Designing a minibinder against a TnsA-like endonuclease subunit

Our target is a TnsA-like heteromeric transposase endonuclease subunit from Nonomuraea glycinis, or possibly one domain of it: MEFARRWLNYTTRLDVPWTVYDNERFTTLRRPDLTVHRFDMAGHFLDPPGRDFYAEVKKYEKQSDLKKQYEEFLVNCYAVTCHMLDTQLDKNTQFFWISWSPHSATRWQELASPTELSTACYAHPHILGGAKLTGERMNLVASRLWLLILSDKHSELMMRPEYFMHVKAQAIKDAS

We start from this 65-residue minibinder: DEELKKLVEQLYDAMRELIKVADSGDDPEKFEKLVKKVAKLLLKIMKEGDYDFDEALLALPHNYP

Predicted structure:
């Protein structure tokens, strides 16, 4: 967990101030029936600001366990998004699945599809917490999923903030 | 998107080299050249993937296992 948090903080423009170990209240979201799901990490985007994110971190898991856990992750992302939409609290919330190995290398890019999300919801209806299944919301939630593989290669990409600020300044200049 | 995967691979290589050159401190001209290269790659990734800036950085672990 700490490596994933540091990698996001130092290599991406994400602010990851909360893990479940710091304060589980900040990593907890509600389903429509007001039951809760606790994520491993939470934070927000900095550039541009205005969105938050919640992440699950899976390290050293068996392949068969990862598939079921991923499906449950999808259903939880859908259910908590439904609650935020129903209560007008949605901030374009993004969801990260962070692992060191894909549970399906040949289908990796399809695992965040509306079809995969729909299949997971029908397979795990007990997690929905009263969320209603609609194609519109399936498409919306799927568009907010990020499947991140952190390998040993990514340990080489921890960029000090001062280096990154030069890159950002140059990108702003080039975009103008 | 095959162009996006290609750009992400180029970004990985350029960022790795930028960090190495920055950490050595020995070559300020190469550092500046690599900063410009990484910035251009990020802008191309933003356009190709329809990403904002933070999302372009996430493309690294998302598209380069």
């Amino acid at each position: 967990m700490e490596f994933a948090r540091r990698w996001l903080n130092y290599t991406t423009r994400l602010d990851v101030p909360w893990t479940v170990y710091d304060n589980e209240r900040f990593t907890t979201l509600r389903r429509p029936d007001l039951t809760v799901h606790r994520f491993d990490m939470a934070g927000h985007f900095l550039d541009p600001p205005g969105r938050d994110f919640y992440a699950e971190v899976k390290k050293y898991e068996k392949q068969s366990d990862l598939k079921k856990q991923y499906e449950e992750f999808l259903v939880n992302c859908y259910a908590v998004t439904c609650h935020m939409l129903d209560t007008q609290l949605d901030k374009n919330t993004q969801f990260f699945w962070i692992s060191w190995s894909p549970h399906s290398a040949t289908r990796w890019q399809e695992l965040a599809s509306p079809t995969e999300l729909s299949t997971a919801c029908y397979a795990h209806p007990h997690i929905l917490g009263g969320a209603k299944l609609t194609g519109e919301r399936m498409n919306l939630v799927a568009s907010r999923l990020w499947l991140l593989i952190l390998s040993d290669k990514h340990s080489e990409l921890m960029m000090r903030p001062e280096y990154f600020m030069h890159v950002k300044a140059q990108a702003i200049k080039d975009a103008s | 998107d095959e162009e996006l995967k290609k750009l992400v691979e180029q970004l990985y290589d350029a960022m790795r080299e930028l960090i190495k050159v920055a950490d050595s401190g020995d070559d300020p001209e190469k550092f500046e050249k690599l900063v410009k290269k990484v910035a251009k790659l990020l802008l191309k990734i933003m356009k190709e993937g329809d990403y904002d800036f933070d999302e372009a950085l996430l493309a690294l672990p998302h598209n380069y296992p």

The binder's first two helices lie against the target's largely helical stretch from Lys153 to Ala175. Its third helix and tail cover a hydrophobic patch that includes the target's Trp7, Phe45, Trp146 and Leu148, bordered by a loop carrying Asp47 and Arg51. All structures and binding effects here are computed, and would need experiments to confirm them.

Round one tries M15L, D23W and Y51Q, and computed binding falls far below that of the start, our current lead. Originally, binder Met15 rests on target Met159, Asp23 hydrogen-bonds to target Tyr163, and Tyr51 meets target Trp146. The variant has no reliable pose to show which contacts survive.

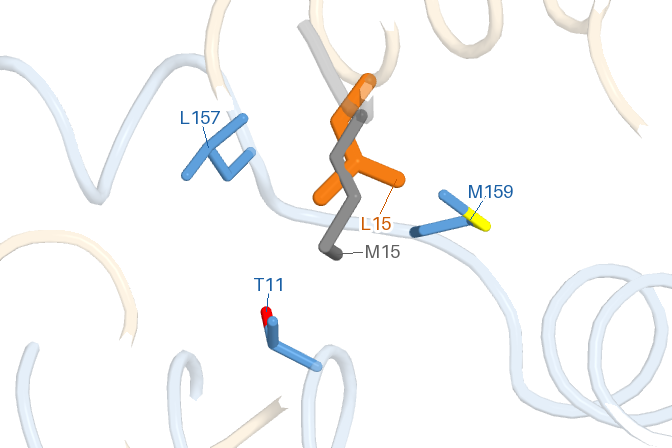
Here is M15L, old side chain gray and new orange, with target Thr11, Leu157 and Met159 in blue. Throughout, dashed lines are the polar contacts of just the one model drawn; the text counts only contacts that most of the models share.

Round two, with L42K, Y51F and F53V, is predicted to bind far more weakly. Its placement is uncertain, but valine probably cannot span the space that binder Phe53 fills between target Asp47, Phe164 and Lys168.

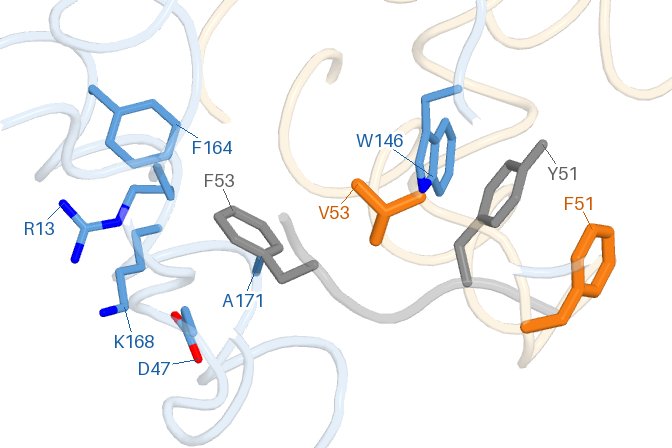
F53V and Y51F are laid onto the earlier pose near target Trp146, Phe164 and Lys168.

Round three brings Y12H, A39R and F53Y, and computed binding goes down sharply. Binder Ala39 sits against target Gln170 and Ala171, where arginine may be too bulky, though we have no dependable structure to check.

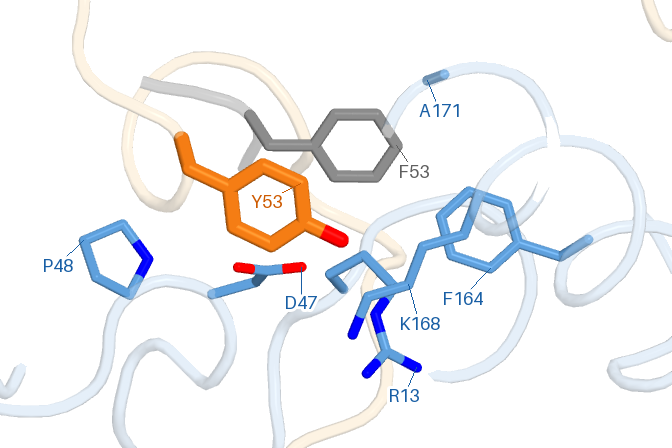
F53Y is overlaid on the earlier pose beside target Asp47, Phe164 and Lys168.

With K30R, D52A and D54P in round four, computed binding drops steeply, and no clear pose emerges. Binder Asp54 hydrogen-bonds to the backbone of target Leu46 and Asp47. Proline, lacking both a polar side chain and an amide hydrogen, seems poorly suited to that job.

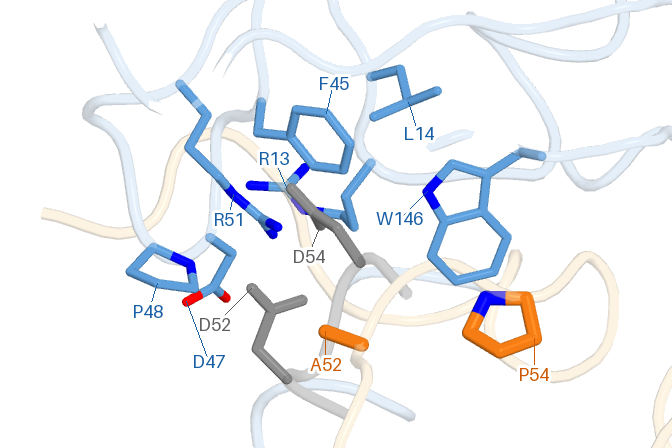
D54P and D52A appear on the earlier pose with target Phe45, Asp47, Pro48 and Arg51.

Round five combines L18I, A22M and D52N and is predicted to bind more weakly. Binder Asn52 keeps target Pro48 as a neighbor but loses aspartate's salt bridge to target Arg51. Binder Met22 reaches target Met159, while the adjacent Asp23 loses its hydrogen bond to target Tyr163, perhaps through crowding. Binder position 18 still only grazes the target.

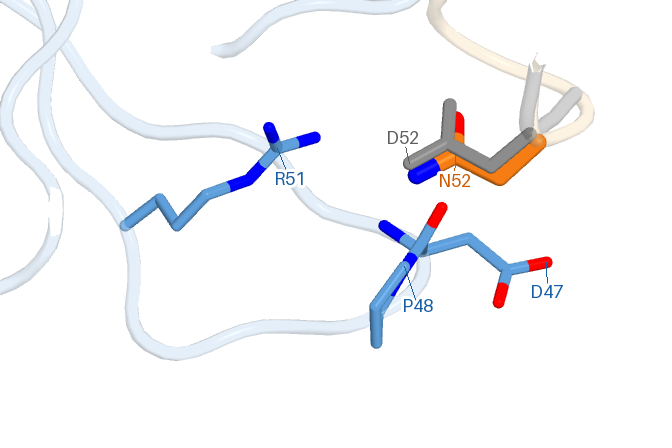
D52N is shown with target Asp47, Pro48 and Arg51.

In round six, V35A, Y51M and P61G send computed binding far down. Binder Val35 touches target His166, Val167 and Gln170, and Pro61 nestles among target Trp7, Leu148 and Leu150. The new arrangement is unresolved, but shrinking both plausibly sacrifices hydrophobic packing.

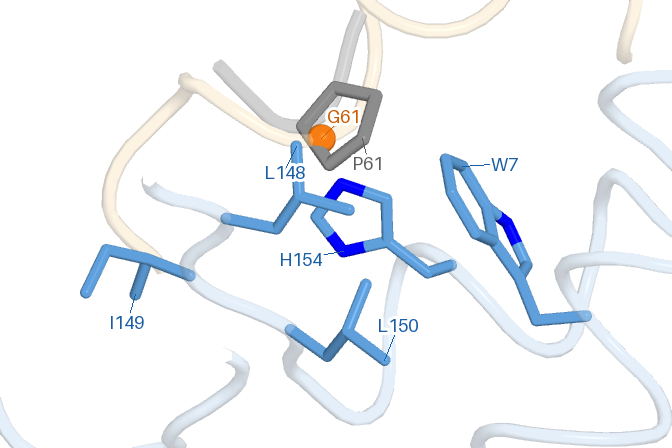
P61G sits among target Trp7, Leu148, Ile149, Leu150 and His154.

Round seven's variant, R16S, L43R and E55K, is predicted to bind much more weakly. In the current lead, binder Arg16 and Glu55 form salt bridges with target Glu156 and Arg51. Removing one charge and reversing the other could undo both, although the variant cannot be placed with confidence.

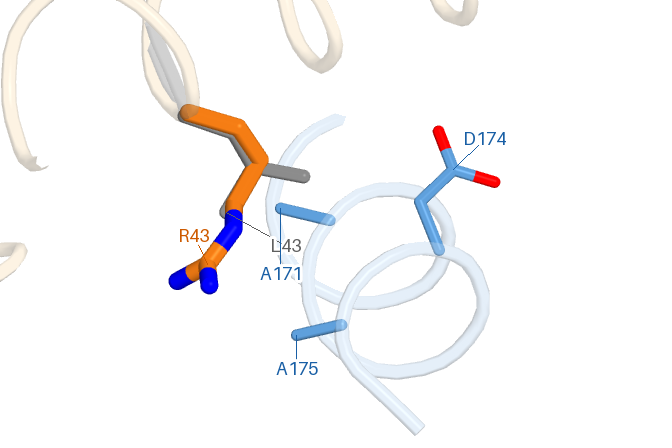
L43R is superimposed on the earlier pose by target Ala171, Asp174 and Ala175.

Round eight makes F53W, D54M and L57Q, and computed binding goes down a long way. Without a trustworthy pose, we can only infer that methionine forfeits binder Asp54's side-chain hydrogen bonds, and that glutamine suits target Phe164 less well than leucine does.

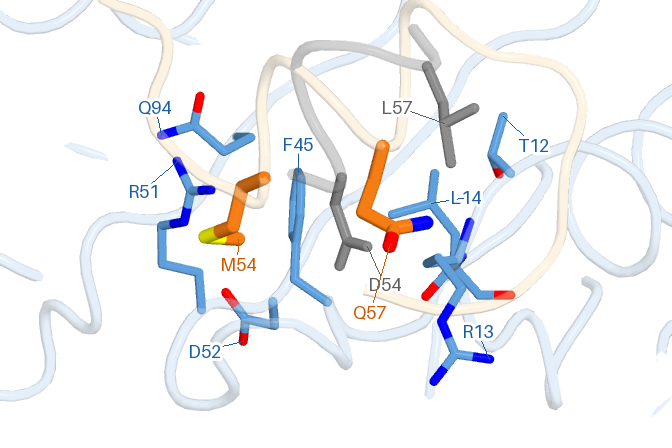
D54M and L57Q are laid onto the earlier pose near target Thr12, Arg13, Leu14 and Phe45.

For K36M, A39G and Y64W in round nine, predicted binding is far weaker and the geometry unclear. Binder Lys36 and Ala39 both lean on target Gln170, and glycine may loosen their helix. Binder Tyr64 only brushes target Lys153 and His154, which tells us little.

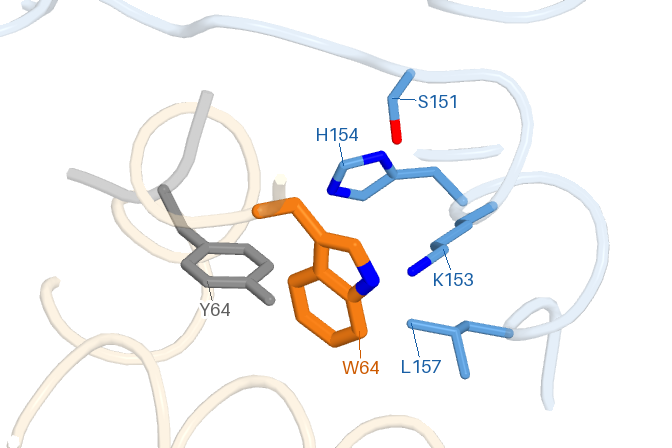
Y64W appears beside target Ser151, Lys153, His154 and Leu157.

Round ten introduces Y51R, L57M and L60Y, and computed binding falls heavily. Binder Leu57 and Leu60 fit against target Phe164 and Leu157, respectively. Different shapes might disturb that fit, but no convincing pose settles the question.

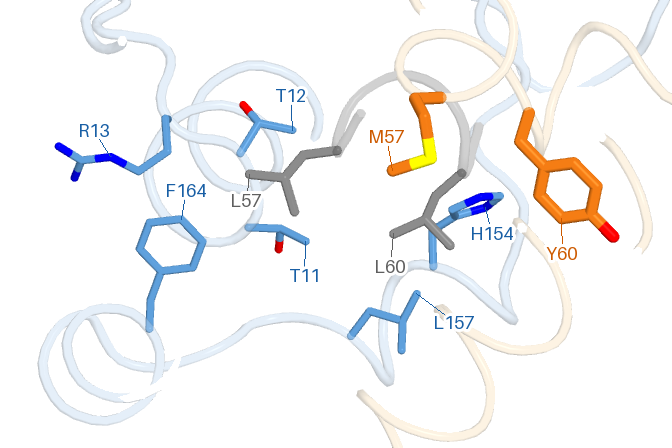
L57M and L60Y are overlaid on the earlier pose with target Thr12, Leu157 and Phe164.

Round eleven, F31Y, Y51M and E55M, is predicted to bind far more weakly. Binder Tyr51 and Glu55 both contact target Trp146. We cannot locate the replacements reliably, but methionine has no charge to sustain Glu55's salt bridge with target Arg51.

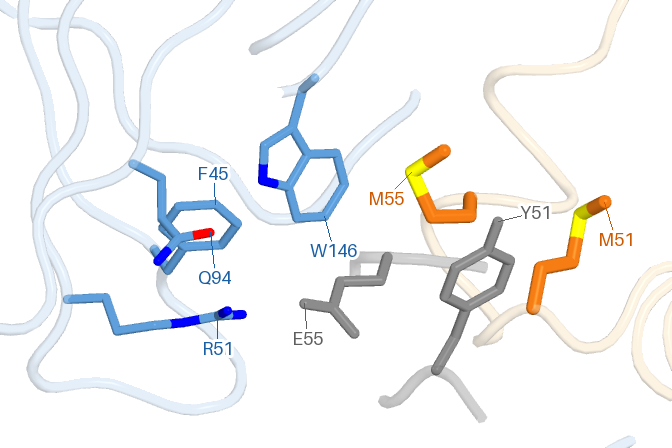
E55M and Y51M are shown with target Phe45, Arg51, Gln94 and Trp146.

In round twelve, A22D, L43E and P65S lower computed binding greatly, leaving the pose in doubt. Binder Leu43 lies against target Asp174, so a glutamate there may be repelled. The starting design is still the current lead.

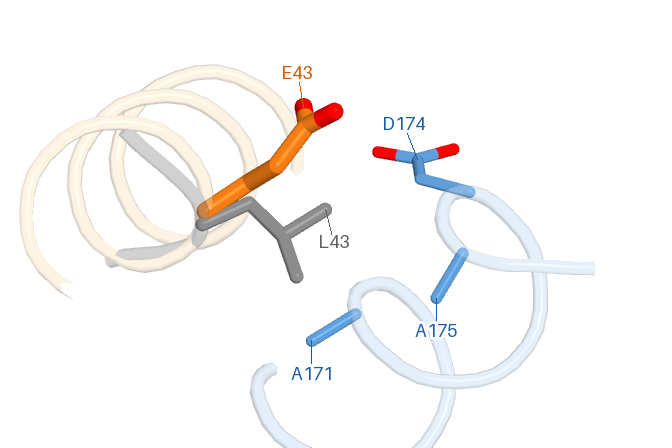
L43E is set on the earlier pose beside target Ala171, Asp174 and Ala175.

Round thirteen tries K20R, L57F and H62I, and computed binding goes up. Binder Phe57 keeps target Thr12 and Phe164 and trades target Arg13 for Thr11. Binder Ile62 gives up histidine's hydrogen bond to the target's Leu147 backbone, stays on Trp146, and adds target Gln109 and Leu148. Binder position 20 makes no lasting contact either way, so hydrophobic packing is a plausible explanation. All three changes enter the current lead.

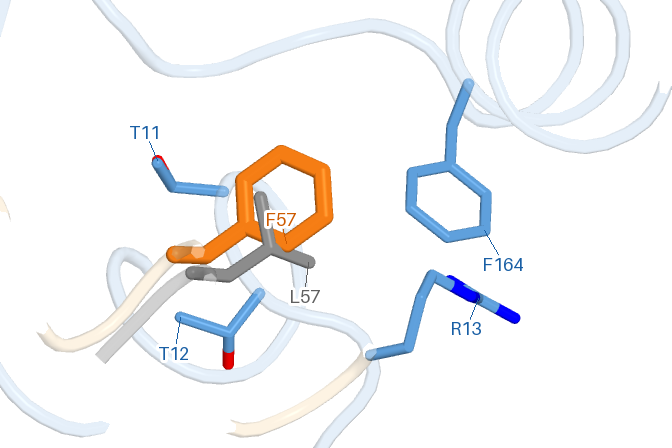
L57F is shown among target Thr11, Thr12, Arg13 and Phe164.

Round fourteen, with Y12W, F57L and P61L, is predicted to bind more tightly still. Binder Trp12 loses tyrosine's hydrogen bond to the target's Lys153 backbone but keeps the one to Glu156, and its broader ring adds packing against target His154 and Glu156. Binder Leu61 retains the backbone hydrogen bond with target Ile149 and now also presses against that residue and His154. These larger side chains may fill the surface better. Binder position 57 returns to leucine and lets go of target Thr11. This becomes the current lead.

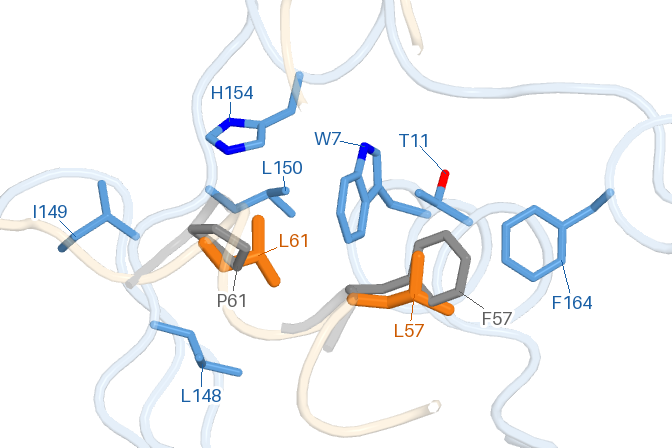
P61L and F57L appear with target Trp7, Leu148, Ile149, His154 and Phe164.

Round fifteen makes W12Y, I19V and L61F, and computed binding goes down. Binder Tyr12 regains its bond to target Lys153 but covers less of that helix, while Val19 keeps isoleucine's partners. Binder Phe61 reaches target Thr11 and Thr12, and both it and Leu60 lose touch with target Trp7, suggesting that the ring fits less well. We keep the current lead.

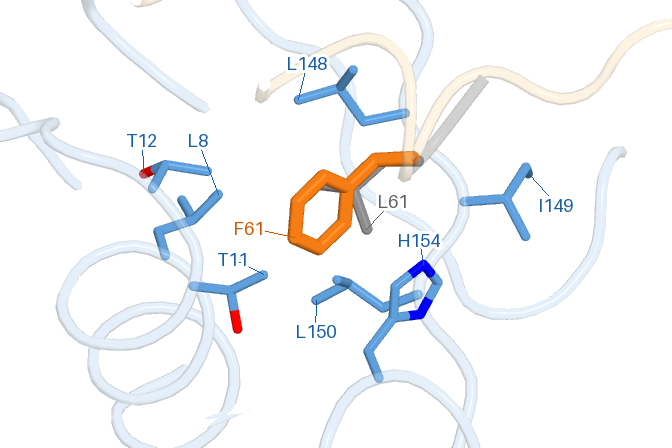
L61F is shown near target Thr11, Thr12, Leu148 and Leu150.

Round sixteen combines A22G, D52S and D54N and is predicted to bind more tightly. Binder Asp54 sits close to the like-charged target Asp47. Neutral asparagine probably relieves that repulsion, and although a backbone-to-backbone bond is lost, it still hydrogen-bonds to the target backbone at Leu46 and Asp47, adding Thr12 and Arg13. Binder Ser52 holds target Arg51 by a hydrogen bond instead of a salt bridge. Binder Gly22 keeps only its backbone bond to target Tyr163, while Asp23 gains a salt bridge to target Arg160. The changes are carried forward together.

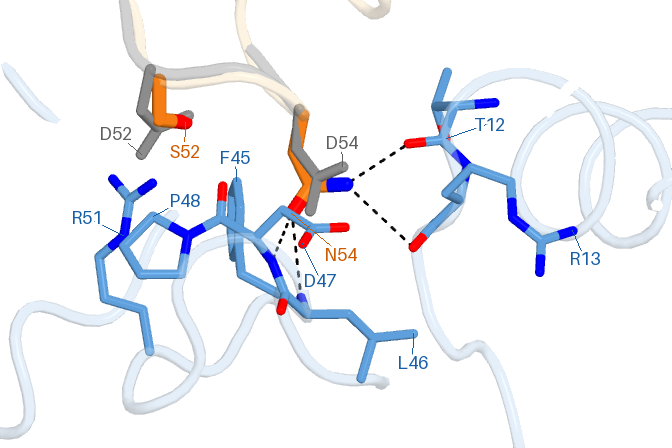
D54N and D52S appear with target Thr12, Arg13, Leu46, Asp47 and Arg51.

The best design overall carries Y12W, K20R, A22G, D52S, D54N, P61L and H62I, and is predicted to bind far more tightly than the start: DEELKKLVEQLWDAMRELIRVGDSGDDPEKFEKLVKKVAKLLLKIMKEGDYSFNEALLALLINYP

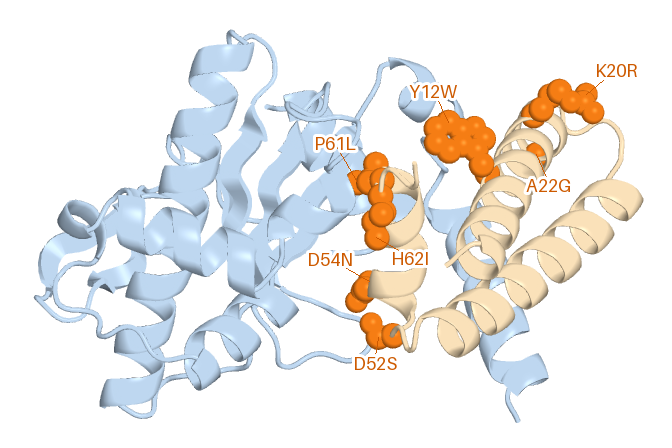
The final complex shows the target in pale blue, the binder in pale orange, and side chains that differ from the start as orange spheres.

So what does this target want? Changes always come in groups here, so each preference is an inference. The predictions favor a hydrophobic face on the binder's third helix, with leucines at 58, 60 and 61, leucine or phenylalanine at 57, and isoleucine just beyond at 62. They favor a neutral hydrogen-bonding side chain at binder position 54, a broad aromatic at 12, and something small at 22.

The best-predicted designs also keep the binder's Tyr51 and Phe53, its salt-bridging Arg16 and Glu55, and its nonpolar Val35, Ala39 and Leu43. The predictions argue against putting charges on that second-helix face, placing proline or methionine at binder position 54, or using glycine or phenylalanine at 61.